Biochemist: The target is bacterial cyclic pyranopterin monophosphate synthase: MSKLTHLDDHGRAKMVDVSPKPDTTRTAIARGEVWMKKETLGLIRAGQIKKGDVLTVAQIAGITASKRTSDLIPLCHPLPLSKVDIDLVLDDALPGVVITATVKVTGKTGVEMEALTAVSIAALTVYDMAKAAEKTMRIQNICLLEKHGGTSGDVINQP

The starting minibinder is: GRLAERYMERLEEVLDARKLDRFAVKTLRQLIDVAELLPPDKALKLGRKFFYWLKKRYGLSEEQVEKAIEIFKDYLEELRKAEEQ

In silico complex, binder last:
């Protein structure tokens, strides 16, 4: 970084060492599930939920939520996210919707809370849009799968 | 930003925002705001799905949807150009 000058106690220019650690690409991947009856899953697959395309709206909501994580989680700071990718997969074996969020930033702070928030709000959005068809859905197994780029090393978990 | 607001206005005009309820307009604004965080091909796929859903729910014409898709494609290209500079 360029030279940064401050003033000492006598008003003279002083070079301050502001050679912070380099920014790194930090990535977090989170996963969650919305468990539901096969009938409800079928309605989602067929596009027959009246409120709209469940997966499209849930994806938009999750990405929006990741940008607003600091508004929701008091100790999180705003971060200039560079990428947020949310995949929602209809899983007949669960049965339900499996949600995976990948969040990236270049900086000095990890993005695991942003990934978790994205999954959480996407899951709530799936629930909200389909709740007329089923009141017994479960939002479950929200967890961090991976984090990369931090000084404390990578984390790789199993769902 | 200024680019997002310009394209939001163009989309509202083509889609005839008077026919859209508050939910649809809010979701459209959210789509525009998050597009820069998605890979371009995924952003376009998401936008296409959203515009065709608007057509089905609000009785929009195929022409309105095709125009909205072209405007959204232009927006994604402008985002790509801005990132390269």
């Amino acid at each position: 970084m360029s030279k940064l000058t401050h003033l000492d106690d006598h008003g003279r220019a002083k070079m301050v060492d502001v050679s912070p650690k380099p920014d790194t690409t930090r990535t977090a991947i989170a996963r969650g599930e919305v468990w539901m009856k096969k009938e409800t899953l079928g309605l989602i697959r067929a596009g027959q939920i009246k409120k709209g395309d469940v997966l499209t709206v849930a994806q938009i909501a999750g990405i929006t939520a990741s940008k607003r994580t600091s508004d929701l989680i008091p100790l999180c700071h705003p971060l200039p996210l560079s990428k947020v990718d949310i995949d929602l997969v209809l899983d007949d074996a669960l049965p339900g919707v499996v949600i995976t969020a990948t969040v990236k930033v270049t900086g000095k702070t990890g993005v695991e809370m942003e990934a978790l928030t994205a999954v959480s709000i996407a899951a709530l959005t799936v629930y909200d849009m389909a709740k007329a068809a089923e009141k017994t859905m479960r939002i479950q197994n929200i967890c961090l799968l991976e984090k990369h780029g931090g000084t404390s090393g990578d984390v790789i978990n199993q769902p | 930003g200024r680019l997002a607001e310009r394209y939001m206005e163009r989309l509202e005009e083509v889609l005839d925002a008077r026919k859209l309820d508050r939910f649809a307009v809010k979701t459209l604004r959210q789509l525009i705001d998050v597009a820069e965080l998605l890979p371009p091909d995924k952003a376009l796929k998401l936008g296409r799905k959203f515009f065709y859903w608007l057509k089905k729910r609000y009785g929009l014409s195929e022409e309105q949807v095709e125009k909205a898709i072209e405007i959204f494609k232009d927006y994604l290209e402008e985002l790509r150009k801005a990132e390269e500079q």

Structural biologist: Every structure and outcome here comes from a prediction, not from an experiment.

Biochemist: Is binding to the target preserved in the F23A variant?

Structural biologist: Yes, predicted binding is essentially preserved. Phe23, in the binder's second helix, only grazes the target's Lys51 and Val57, and alanine makes no lasting contact. The ring seems to contribute little. Only improvements are carried forward, so the starting design remains the parent sequence.

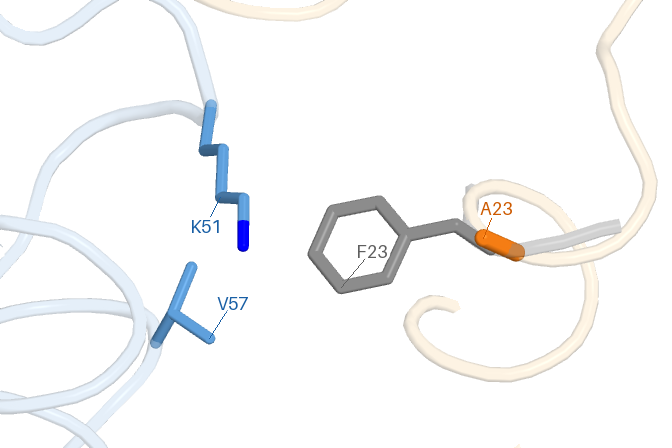
F23A near target Lys51 and Val57, with the old side chain in gray, the new one in orange and target residues in blue. The close-ups each come from a single predicted structure, whose polar contacts are dashed; the text goes by what most predictions agree on, which may be fewer bonds.

Biochemist: Would D33I be considered an affinity-maturing mutation?

Structural biologist: No, it erodes predicted affinity. Asp33 in the second helix makes a backbone hydrogen bond to target Lys67. Isoleucine rests against that lysine instead, while binder Trp53 picks up target Lys51. An acid may suit the positively charged neighbour better than a hydrocarbon does.

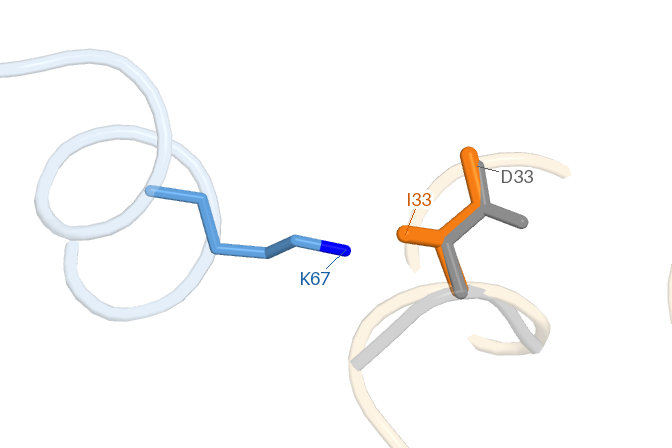
D33I beside target Lys67.

Biochemist: True or false: L31R would boost the binder's affinity for the target.

Structural biologist: False; computed affinity falls sharply. Leu31 in the second helix lies against target Ile60, and with arginine the binder can no longer be placed reliably. There are no new contacts to interpret, but burying a charge against a hydrophobic side chain is probably costly.

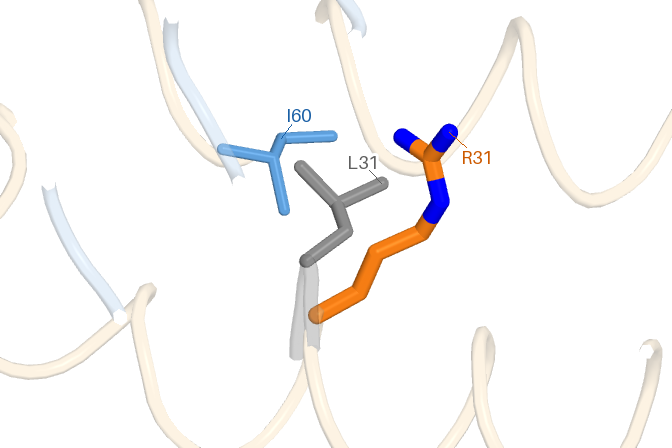
L31R beside target Ile60.

Biochemist: Does the L38M variant bind less well than the parent sequence?

Structural biologist: No, it is predicted to bind better, and Met38 is carried forward. In the loop after the binder's second helix, both leucine and methionine contact target Ile63. The flexible, unbranched methionine may fit more comfortably, though the unchanged contact doesn't explain the gain.

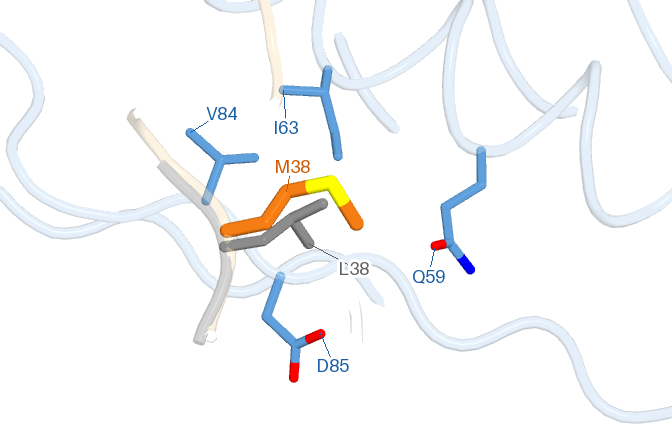
L38M with target Gln59, Ile63, Val84 and Asp85.

Biochemist: Does the K42P variant retain less affinity than this new parent sequence?

Structural biologist: Yes, it is expected to retain less. Lys42 in the binder's third helix lies against target Asp85 and forms a salt bridge with it. Proline loses both interactions and may also disturb the helix. A new hydrogen bond from binder Arg57 to the backbone of target Lys50 apparently cannot compensate.

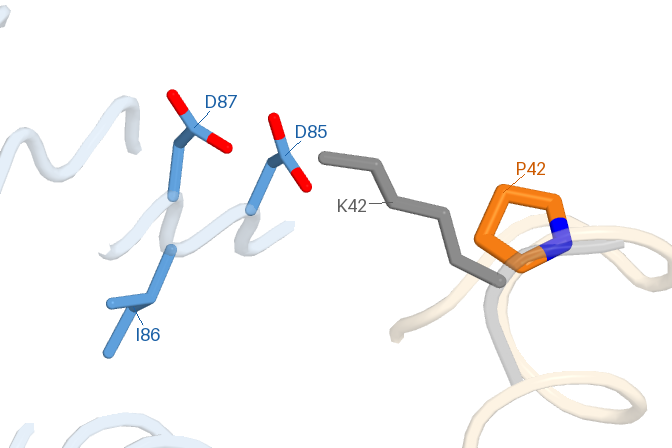
K42P with target Asp85, Ile86 and Asp87.

Biochemist: Is binding preserved with K42W?

Structural biologist: No, predicted binding is greatly reduced. Tryptophan still touches target Asp85, and binder Gln30 gains contact with target Thr64, but the salt bridge is gone. A bulky neutral ring seems a poor partner for this carboxylate.

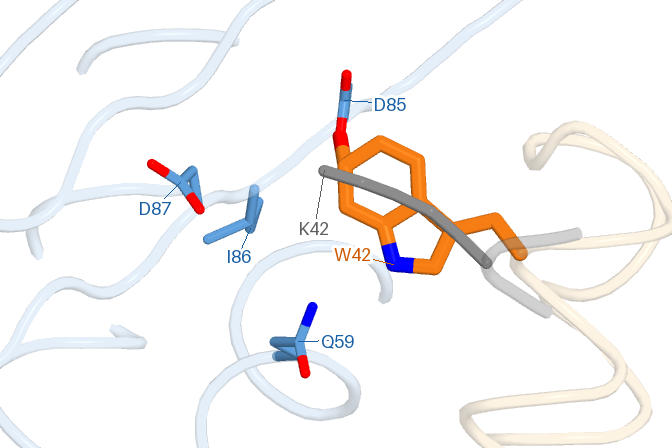
K42W with target Gln59, Asp85, Ile86 and Asp87.

Biochemist: Would K42R count as affinity-maturing?

Structural biologist: No, modelled affinity stays flat, so Lys42 stays. Arginine keeps the salt bridge to target Asp85 and adds a hydrogen bond to the backbone of target Ile86, while binder Gln30 again meets target Thor64. Together, these substitutions suggest that positive charge is what matters at position 42.

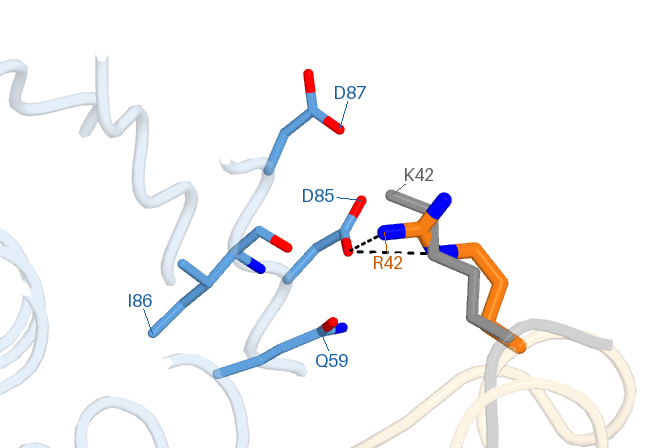
K42R with target Gln59, Asp85, Ile86 and Asp87.

Biochemist: True or false: W53T would raise affinity.

Structural biologist: False; predicted affinity goes down. Trp53 in the third helix covers Gly52 in a target loop, whereas threonine only brushes target Asp53. Glycine leaves the backbone accessible, and a short, polar side chain probably cannot cover that surface.

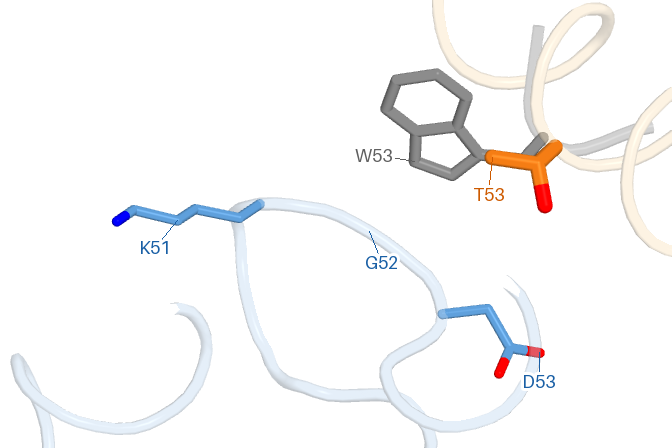
W53T with target Lys51, Gly52 and Asp53.

Biochemist: Does the L31W variant bind less well than the parent sequence?

Structural biologist: Yes, far less well in the prediction. Tryptophan keeps leucine's contact with target Ile60, but the surrounding interface shifts. Binder Leu46 loses target Thr56 and Ile60, and binder Lys42 no longer nestles against target Asp85. New contacts link binder Gln30, Pro39 and Lys42 to target Ile60, Asp85 and the Ile86 backbone, respectively. Given the arginine result too, position 31 seems to need a hydrophobic side chain of moderate size.

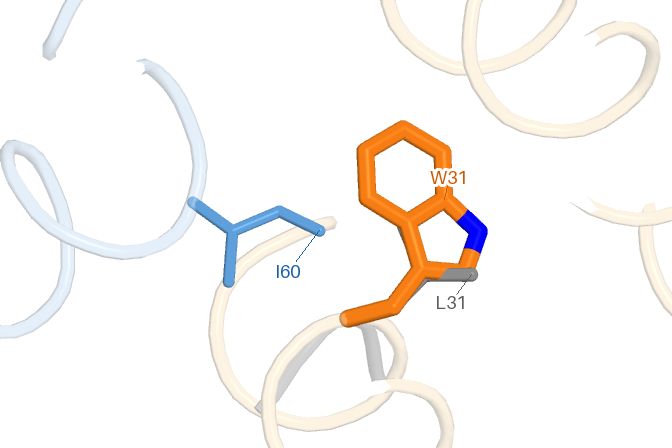
L31W beside target Ile60.

Biochemist: Does the E84P variant retain less affinity than the parent sequence?

Structural biologist: No, it is computed to hold more, and Pro84 is kept. Neither residue makes a lasting target contact from this loop at the binder's C-terminus. Binder Phe23 now settles against target Val57, but the contacts offer no clear explanation for the gain.

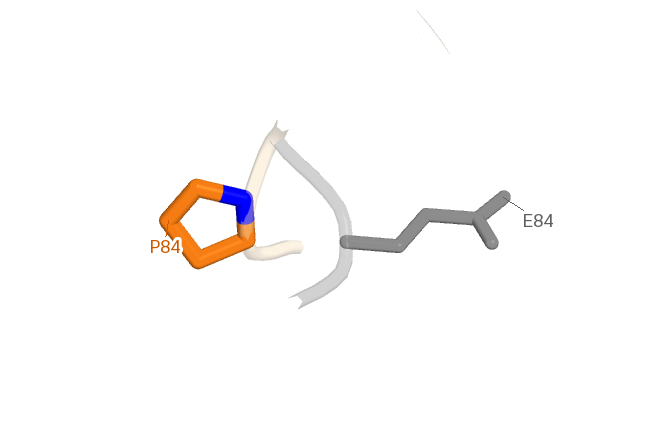
E84P, with no target residue close enough to be drawn.

Biochemist: Is binding preserved in the F50L variant?

Structural biologist: Yes, predicted binding is about the same, so Phe50 remains. This third-helix phenylalanine only skims target Thr56, and leucine lightly touches target Thr56 and Ile60. Either hydrophobic side chain seems adequate for such a glancing contact.

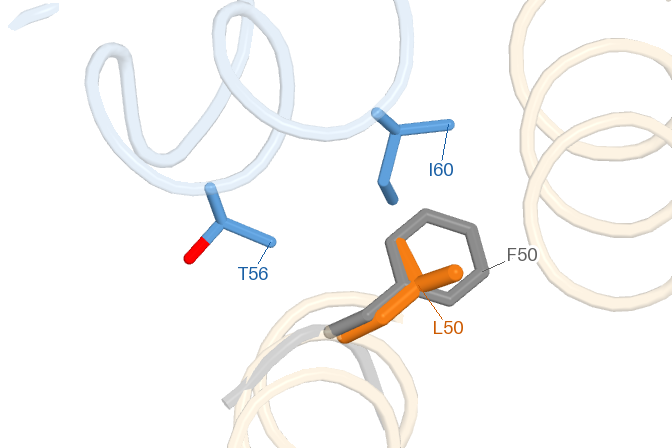
F50L with target Thr56 and Ile60.

Biochemist: Would P39E be an affinity-maturing mutation?

Structural biologist: Yes, it matures predicted affinity, and Glu39 joins the parent sequence. Pro39, in the loop between the second and third helices, has no stable target contact, while glutamate just reaches target Lys83. Opposite charges may help, although no salt bridge appears between the two.

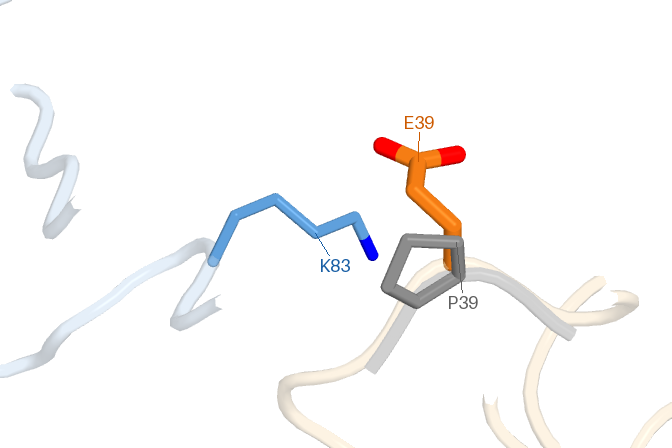
P39E beside target Lys83.

Biochemist: True or false: T27L and W53M, made in one step, would boost affinity.

Structural biologist: True, computed affinity goes up, and both are kept. In the second helix, Thr27 only grazes target Ile60, whereas Leu27 sits against target Val57. Met53 keeps tryptophan's contact with target Gly52 and adds Asp53 and Val57. Binder Phe50 settles onto target Thr56 and Ile60, and binder Lys56 hydrogen-bonds to the backbone of target Gly47. Meanwhile, binder Phe23 loses target Val57, and binder Asp33 loses its hydrogen bond to target Lys67. Better hydrophobic coverage around Val57 is a plausible reason, but neither mutation can be credited alone.

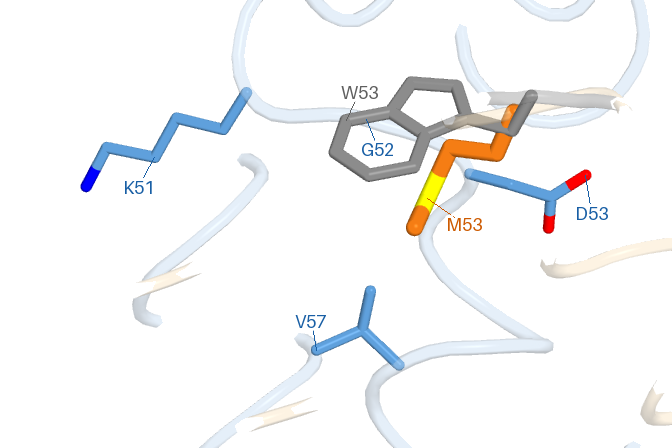
W53M with target Lys51, Gly52, Asp53 and Val57.

Biochemist: Does the V34K variant bind less well than that parent sequence?

Structural biologist: Yes, it is predicted to bind less well. Val34 in the second helix rests on target Ile63 and Thr64. Lysine keeps both and reaches target Lys67, but binder Leu31 loses target Ile60 and binder Leu37 loses target Ser82. A long, positive side chain beside another lysine may push its neighbours out of place.

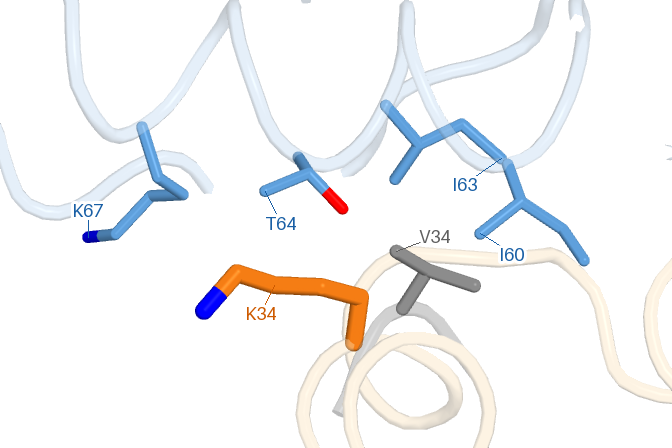
V34K with target Ile60, Ile63, Thr64 and Lys67.

Biochemist: Does the L27V variant retain less affinity than the parent sequence?

Structural biologist: No, modelled affinity is about the same, so Leu27 stays. Valine contacts target Ile60 instead of Val57, which binder Phe23 takes over. Binder Asp33 regains its hydrogen bond to target Lys67, and binder Glu36 forms a salt bridge with that lysine, while binder Phe50 loses target Thr56. These exchanges seem to balance out.

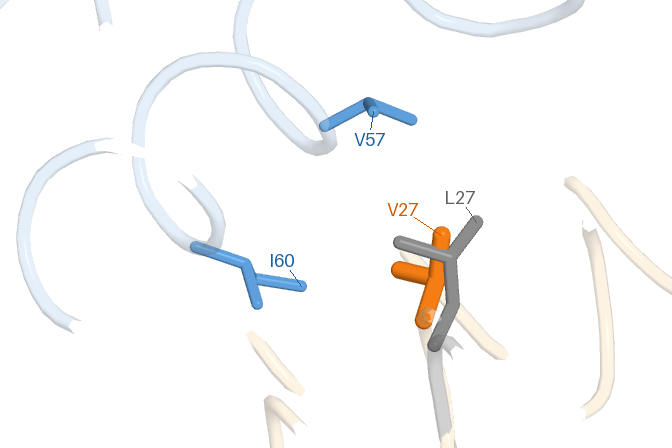
L27V with target Val57 and Ile60.

Biochemist: Is binding preserved in the M53R variant?

Structural biologist: No, predicted binding is reduced. Arginine stays against target Asp53 and forms a salt bridge with it, but gives up methionine's contacts with target Gly52 and Val57. Binder Lys56 also loses its hydrogen bond to target Gly47. As with threonine, the likely lesson is that nonpolar coverage matters here, and a salt bridge doesn't replace it.

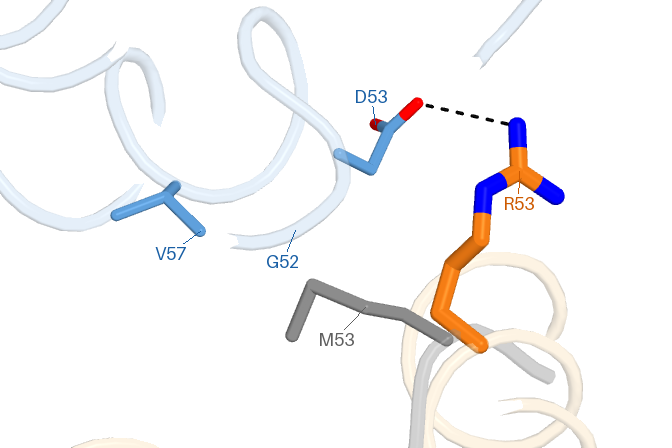
M53R with target Gly52, Asp53 and Val57.

Biochemist: Which design is best overall?

Structural biologist: The one carrying T27L, L38M, P39E, W53M and E84P, which is predicted to bind far better than the start, with a confidently modelled interface: GRLAERYMERLEEVLDARKLDRFAVKLLRQLIDVAELMEPDKALKLGRKFFYMLKKRYGLSEEQVEKAIEIFKDYLEELRKAEPQ

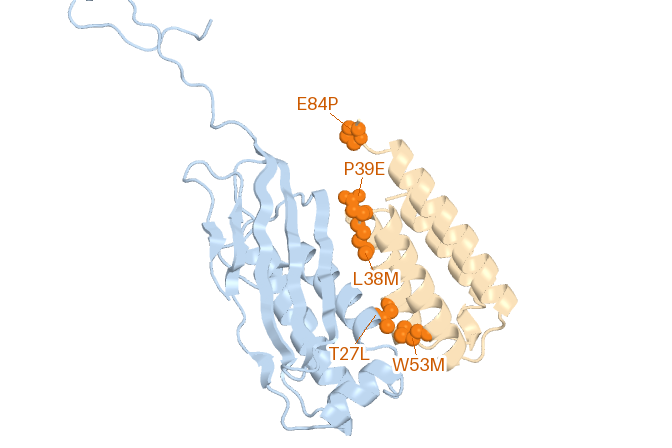
The final complex, with the target in pale blue, the binder in pale orange and side chains that differ from the start as orange spheres.

Biochemist: What does this target want from a binder?

Structural biologist: The predictions favor a hydrophobic face against the target helix running from Thr56 to Lys67. Binder Leu27 meets target Val57, Leu31 meets Ile60, and Val34 and Met38 meet Ile63, while binder Leu46 and Phe50 cover target Thr56 and Ile60. Valine also serves at position 27, as does leucine at 50 in the earlier parent sequence where it is tried. Position 53 does best with a sizeable nonpolar side chain over the target's Gly52 loop.

Along the target strand, binder Leu37 forms a backbone-to-backbone hydrogen bond with target Val84. Complementary charges are favored beside it: lysine or arginine at 42 for target Asp85, and glutamate at 39 near target Lys83, which also forms a salt bridge with binder Glu83.

The predictions disfavor arginine or tryptophan at binder position 31, isoleucine at 33, lysine at 34, loss of the positive charge at 42, and threonine or arginine at 53.